# Tuning a nanobody against a bacterial dUTP diphosphatase

A glutamate sits on a loop of the dUTP diphosphatase from a Clostridiales bacterium, offering a negative charge amid tyrosines, isoleucines and a phenylalanine. This patch is the target for a 124-residue nanobody.

Target sequence: MIERKKLLIKKVYPNATIPEYATAGAAALDLRYCGDKNITLAVGEIKSIPTGIAVAVPEGTVAVVCARSGLAFKRGITLTNGIGIIDPDYRGEIFVGLKNHGSALFTVHPGDRIAQMLLIPIYAVDLIETDDIGETERGDRGFGSTGLK

Starting nanobody: QVQLVESGGGSVQAGGSLRLSCAASGSISSFDALAWFRQAPGKGREGVAVIVGRTYYADAVKGRFTISQDNAKNTLYLQMNSLKPEDTAMYYCAATNRIFYRGGILKAENYEYWGQGTQVTVSS

Predicted starting complex, target first:
């Protein structure tokens, strides 16, 4: 059972859609384009897609924005930054930067699902610089242990 | 090379209207964002209105100014109604392909292409 956490959300534009989970078992909320006109991406183009929403990400967590699998696999539409990171102190409108890696023109219509968003717990770190990070039974085997040659 | 050329500036009495035009040499539909900025004497350039998927306005001009584009004419417009003396400034057309994921749509440093400006003077 997934632990539930409150995520404050507001519309920064009246016609925005509050995200929903597509199914009861979905891991991420669907983000939708909030706008009045189609946005067209030619092959290779990158466009900012406004969502019309802002969130207050709880301390100790981060909101991660990811590509939708269907758009990526079927149309080659991804996020230009791989994933989006929404820090706890960001209060601005969420934009999604889409890139068309596909072979045909792609059109985003008002209300289309363009990305998905999930909340992840995180740790802040205090870095301790050292010359020696110690050893384990695994050693460096995970970094190509079978042969650098 | 994209060229942006503004027109439609001039002098007008307070309460009047002007319509600015920005003609582009390249397709305006290919940009991520299209915008109008203004610069009053002794001040930096401030964002006035932006199209990035939808329209955005600075608080000072909401309800009075309208940004629009006509892709067939390859032209960006700014309709300015109910003009005030504080709207007096050089107005610039701007465009960019930079992506906005943490805001900054009204920040001049995020815009790559600029016109030469057109003067708007509003007398009291």
């Amino acid at each position: 059972m997934i632990e539930r956490k409150k995520l404050l959300i507001k519309k920064v534009y009246p016609n925005a859609t509050i995200p929903e989970y597509a199914t009861a078992g979905a891991a991420a909320l669907d983000l939708r384009y909030c706008g009045d006109k189609n946005i067209t991406l030619a092959v290779g183009e990158i466009k900012s897609i406004p969502t019309g929403i802002a969130v207050a990400v709880p301390e100790g967590t981060v909101a991660v924005v990811c590509a939708r699998s269907g758009l990526a696999f079927k149309r080659g539409i991804t996020l230009t930054n791989g994933i989006g990171i929404i820090d706890p102190d960001y209060r601005g409108e969420i934009f999604v930067g889409l890139k068309n890696h596909g072979s045909a023109l792609f059109t985003v219509h008002p209300g289309d699902r363009i990305a998905q968003m999930l909340l992840i717990p995180i740790y802040a770190v205090d870095l301790i610089e050292t010359d020696d990070i110690g050893e384990t039974e695994r050693g460096d085997r995970g970094f190509g242990s079978t042969g650098l040659k | 090379q994209v060229q942006l050329v503004e027109s439609g500036g001039g002098s007008v009495q307070a309460g009047g209207s002007l319509r600015l035009s920005c003609a582009a040499s390249g397709s305006i539909s290919s940009f991520d964002a299209l915008a109008w900025f203004r610069q009053a004497p002794g001040k930096g350039r401030e964002g006035v209105a932006v199209i990035v998927g939808r329209t955005y306005y600075a608080d000072a001009v909401k309800g009075r100014f309208t940004i629009s584009q006509d892709n067939a004419k390859n032209t960006l417009y700014l309709q300015m109604n109910s003009l005030k003396p504080e709207d007096t400034a050089m107005y610039y057309c701007a465009a960019t392909n930079r992506i906005f994921y943490r805001g900054g749509i009204l920040k001049a440093e995020n815009y790559e292409y600029w016109g030469q400006g057109t003067q708007v003077t509003v007398s009291s």

All structures and binding changes here are computed, and none has been checked by experiment. Numbering is sequential along each chain and follows no antibody scheme.

That glutamate is the target's Glu93, met by Arg54 and Tyr56 of the nanobody's CDR2 loop. CDR1 lies along the target strand carrying Lys47 and Ser48, while CDR3 reaches the target's Asp87 and Tyr90. Each candidate is made from, and compared with, the best design so far: the baseline.

## 1. Gly53→Ala

Is this variant predicted to strengthen or weaken binding?

Prediction: It weakens it greatly.

Gly53 in CDR2 hydrogen-bonds through its backbone to the target's Tyr33. With alanine, no reliable bound structure emerges. The loop may need glycine's small size or its unusual backbone freedom.

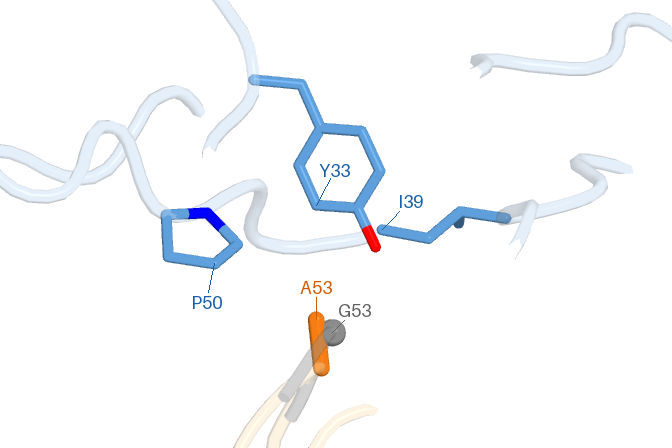
Gly53→Ala near Tyr33, Ile39 and Pro50, with close-ups showing the old side chain in gray, the new in orange and target residues in blue. The close-ups each come from a single predicted structure, whose polar contacts are dashed; the text follows the consensus of the predictions, so the two can differ.

## 2. Tyr56→Asn + Gly103→Val

What is the expected binding outcome of this pair?

Prediction: Probably much diminished binding.

Tyr56 in CDR2 hydrogen-bonds to the target's Glu93 and rests against Phe95, while the backbone of Gly103 in CDR3 bonds to the target's Tyr90. Neither replacement keeps a lasting contact, and new interactions through the nanobody's Gly53, Phe100 and Tyr101 evidently fail to compensate. Either mutation could be responsible.

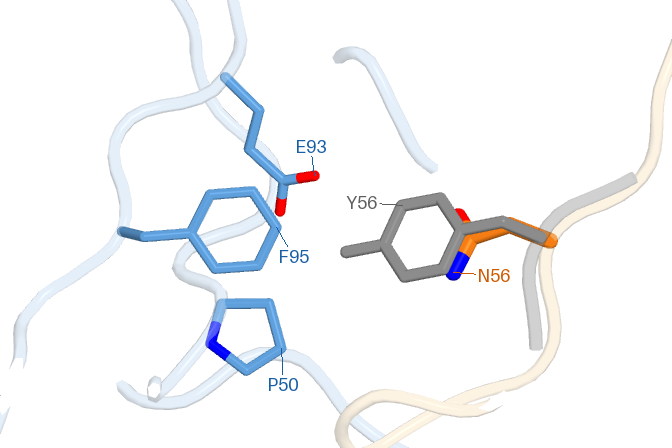
Tyr56→Asn beside the target's Pro50, Glu93 and Phe95.

## 3. Tyr56→Arg + Arg98→Tyr

How should these mutations affect target engagement?

Prediction: Probably far weaker engagement.

Arginine might pair with the target's Glu93, but it gives up the ring that Tyr56 lays against Phe95. Arg98 in CDR3 only grazes the target's Ser48. The double mutant has no dependable binding mode, and this candidate cannot separate the two effects.

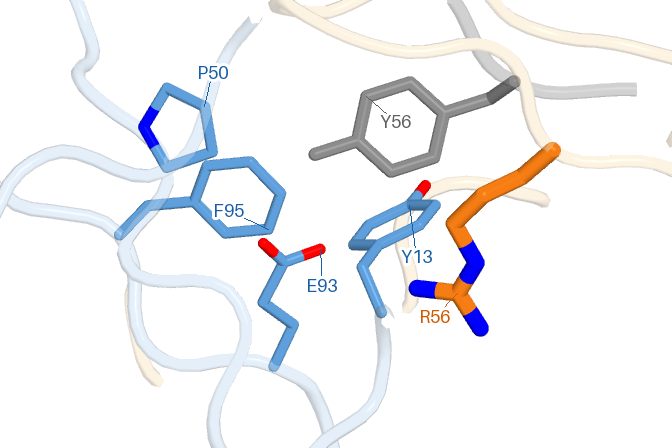
Tyr56→Arg among the target's Tyr13, Pro50, Glu93 and Phe95.

## 4. Phe31→Asp

Is this mutation positive, negative or null for affinity?

Prediction: Strongly negative, most likely.

Phe31 in CDR1 bonds to the target's Lys47 through its backbone, which aspartate could also do. Yet the variant cannot be placed with confidence. Perhaps the ring supports the loop's shape.

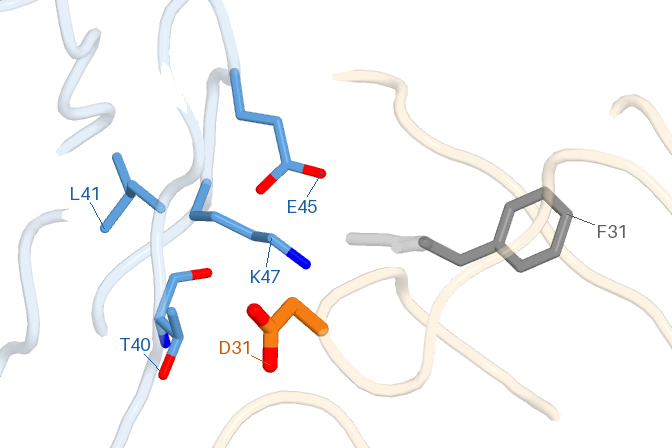
Phe31→Asp laid onto the earlier design's pose, near the target's Thr40, Leu41, Glu45 and Lys47.

## 5. Asp32→Glu

Is the glutamate variant predicted to bind more strongly or more weakly?

Prediction: Much more weakly.

Asp32 in CDR1 nestles against the target's Lys47 and Ser48, hydrogen-bonding to the serine's side chain and backbone. Glutamate keeps the charge but yields no convincing complex. Its extra carbon probably overshoots these partners.

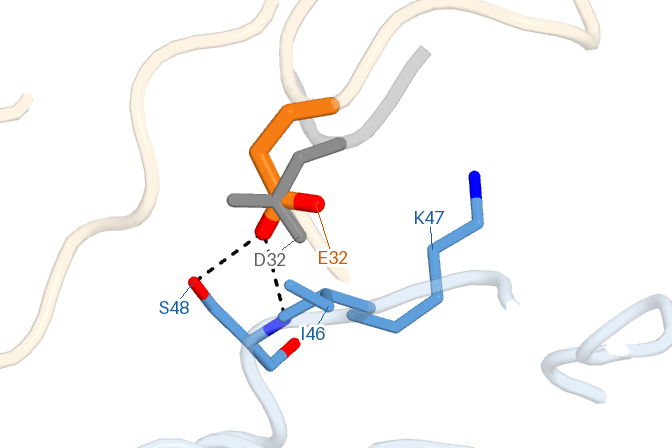
Asp32→Glu next to the target's Ile46, Lys47 and Ser48.

## 6. Arg102→Gln

What binding outcome is expected here?

Prediction: Probably improved binding.

Arg102 in CDR3 forms a salt bridge with the target's Asp87 and leans on Tyr90. Glutamine stays against Tyr90 and trades the bridge for a hydrogen bond to the backbone of the target's Ile85. The nanobody's Gly53 also loses its bond to Tyr33. A shorter, neutral amide may fit better here, since exposed salt bridges often contribute little. This becomes the baseline.

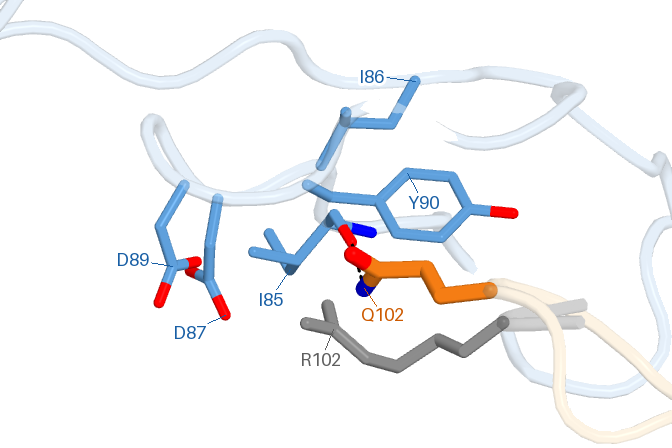
Arg102→Gln with the target's Ile85, Ile86, Asp87, Asp89 and Tyr90.

## 7. Asn97→His + Glu109→Ser

What does this pair mean for target engagement?

Prediction: Probably stronger engagement.

Both positions are in CDR3. Asn97 just brushes the target's Ile46, while His97, Glu109 and Ser109 make no persistent target contact. The contacts do not explain the gain, and neither mutation can be credited alone. Both join the baseline.

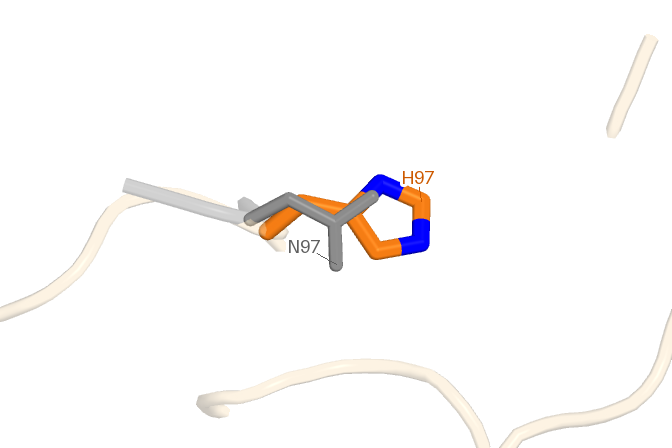
Asn97→His, with no target residue close enough to draw.

## 8. Arg54→Trp

Does this rate as positive, negative or null for affinity?

Prediction: Very negative, most likely.

Arg54 in CDR2 lies against the target's Tyr13, Cys34, Gly35 and Pro50, hydrogen-bonds to the Cys34 backbone and forms a salt bridge with Glu93. Tryptophan leaves no trustworthy bound structure. Its rigid, neutral rings probably cannot replace that mix of reach and charge.

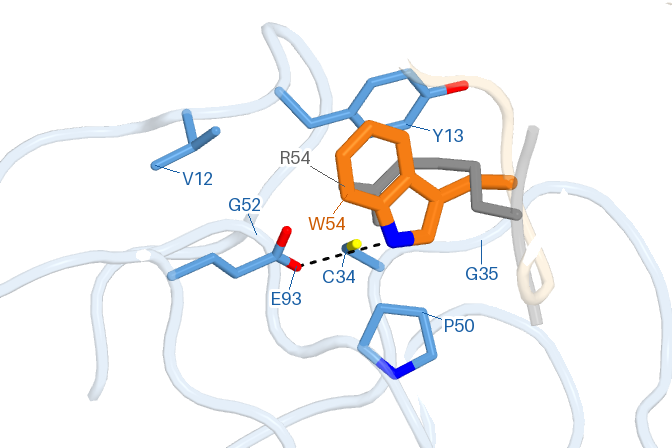
Arg54→Trp amid the target's Tyr13, Cys34, Gly35, Pro50 and Glu93.

## 9. Gly53→Tyr + Tyr101→Ser

Is this variant predicted to strengthen or weaken binding?

Prediction: It weakens it sharply.

In the current baseline, Gly53 again bonds to the target's Tyr33. Tyr101 in CDR3 hydrogen-bonds to the target's Thr80 and touches its Asn81 and Gly97. The variant finds no reliable placement. The alanine result makes position 53 a suspect, but losing the Tyr101 ring could also matter.

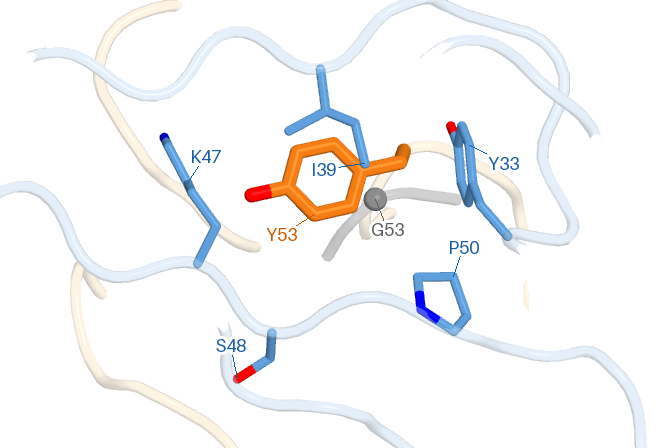
Gly53→Tyr near the target's Tyr33, Ile39, Lys47, Ser48 and Pro50.

## 10. Asp32→Trp

What is the expected outcome for binding?

Prediction: Probably severely diminished binding.

Tryptophan replaces the compact group bonded to the target's Ser48 with a bulky ring system, and no credible complex results. Together with glutamate, this suggests little room beside that strand.

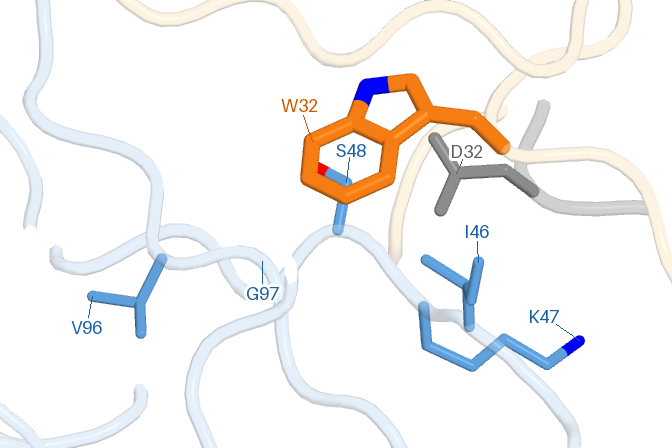
Asp32→Trp by the target's Ile46, Lys47, Ser48, Val96 and Gly97.

## 11. Arg54→Val

What consequence should valine have for engagement?

Prediction: Probably much weaker engagement.

Valine still touches the target's Tyr13 and Pro50 but loses the Cys34 hydrogen bond and Glu93 salt bridge. Elsewhere, the nanobody's Ile105 meets the target's Phe95, and its Tyr101 lets go of Thr80. As with tryptophan, hydrophobic surface seems a poor substitute for arginine's polar tip.

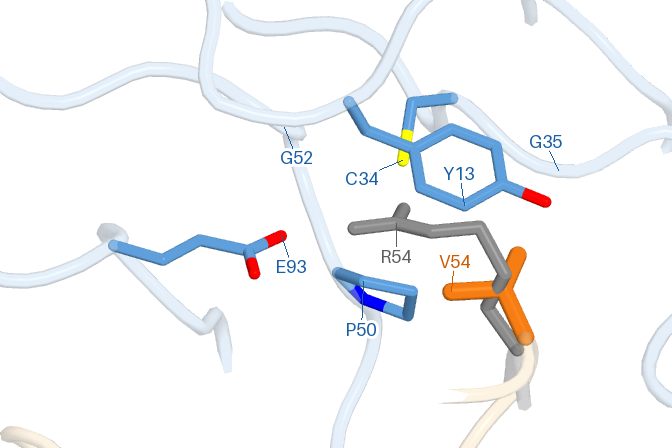
Arg54→Val amid the target's Tyr13, Cys34, Gly35, Pro50 and Glu93.

## 12. Asp32→Asn

Is this positive, negative or null for affinity?

Prediction: Null, most likely.

Asparagine preserves aspartate's packing and hydrogen bonds at the target's Lys47 and Ser48, and the nanobody's Tyr101 gains a backbone bond to Phe95. Size and hydrogen bonding appear to matter more here than charge. The baseline keeps Asp32.

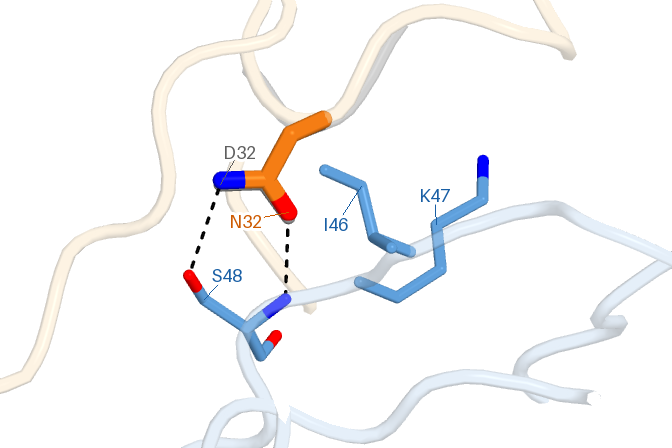
Asp32→Asn next to the target's Ile46, Lys47 and Ser48.

## 13. Phe31→Ser

Is the serine variant predicted to strengthen or weaken binding?

Prediction: It weakens it.

The backbone bond to the target's Lys47 survives, so the contacts do not account for the loss. Both small polar replacements fare worse than phenylalanine, consistent with a structural role for the ring.

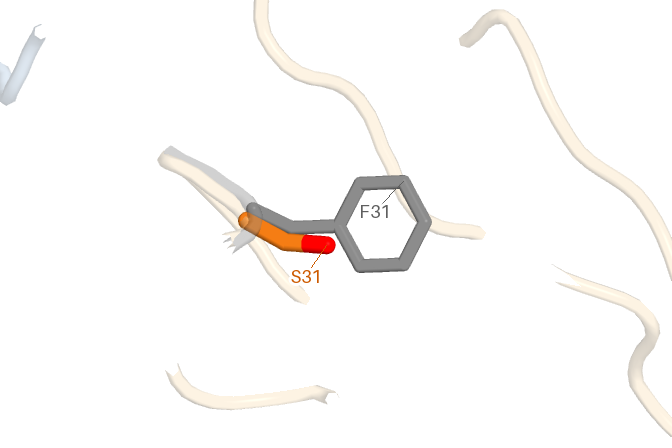
Phe31→Ser, with no target residue near enough to show.

## 14. Arg98→Lys

What binding outcome is expected from lysine?

Prediction: Probably unchanged binding.

Arg98 only skims the target's Ser48, and lysine has no stable contact. Neither flexible, positive side chain seems to contribute much. The baseline stands.

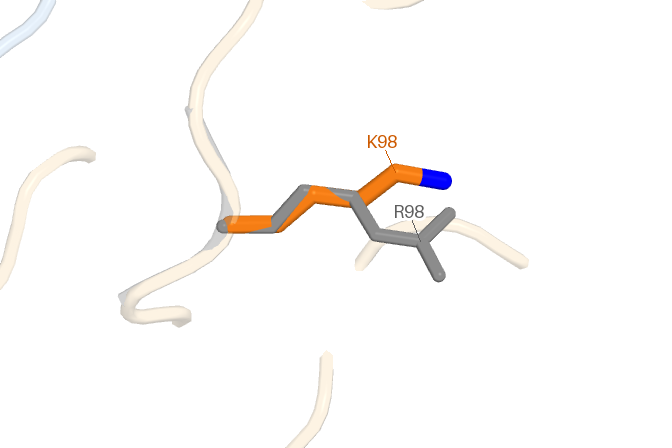
Arg98→Lys, with no target residue within drawing range.

## 15. Arg98→Tyr

How should this mutation alone affect engagement?

Prediction: Probably stronger engagement.

Where arginine scarcely reaches Ser48, tyrosine settles against the target's Ile46 and Thr80, whose nonpolar surfaces plausibly suit a ring. CDR3 rearranges its contacts too. The nanobody's Tyr101 now meets the target's Tyr90 and Ile94 and bonds to the Phe95 backbone, while its Ile99 and Phe100 lose their contacts with the Ile46–Ser48 strand.

The mutation is kept. It also points to Tyr56→Arg as the likelier problem in candidate 3, although that baseline was different.

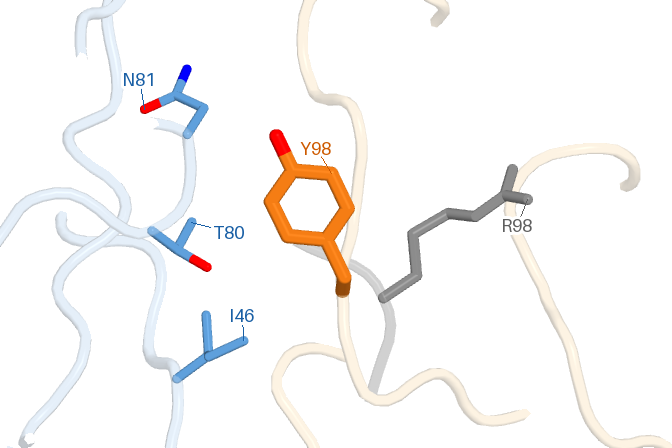
Arg98→Tyr beside the target's Ile46, Thr80 and Asn81.

## What this target wants

The best design carries Asn97→His + Arg98→Tyr + Arg102→Gln + Glu109→Ser, all in CDR3. It is predicted to bind far better than the starting nanobody, with a confidently modelled interface.

Final nanobody: QVQLVESGGGSVQAGGSLRLSCAASGSISSFDALAWFRQAPGKGREGVAVIVGRTYYADAVKGRFTISQDNAKNTLYLQMNSLKPEDTAMYYCAATHYIFYQGGILKASNYEYWGQGTQVTVSS

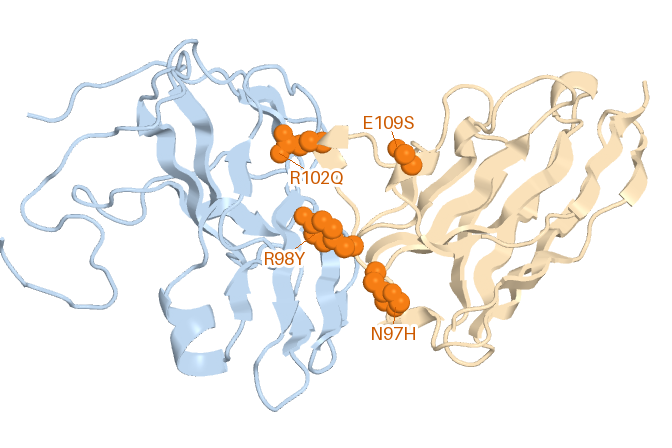
The final complex, with the target pale blue, the nanobody pale orange and side chains that differ from the start as orange spheres.

In CDR1, the predictions favor backbone bonds from Ser29 and Phe31 to the target's Lys47, with the phenylalanine ring retained. Position 32 needs a short hydrogen-bonding side chain, aspartate or asparagine, facing the target's Ser48.

In CDR2, they favor glycine at 53 and arginine at 54, which reaches the target's Cys34 and Glu93. Val52 and Tyr56 cover the target's Phe95, and Tyr56 also bonds to Glu93, though it is never mutated alone.

In CDR3, they favor tyrosine at 98 against the target's Ile46 and Thr80, and glutamine at 102, which in the final model bonds to the backbone at the target's Ile85 and Asp87. Tyr101 rests on the target's Tyr90, Ile94 and Phe95. His97 and Ser109 are supported only as a pair.

The predictions argue against small polar residues at 31, longer or bulkier ones at 32, any enlargement at 53 and hydrophobic replacements at 54.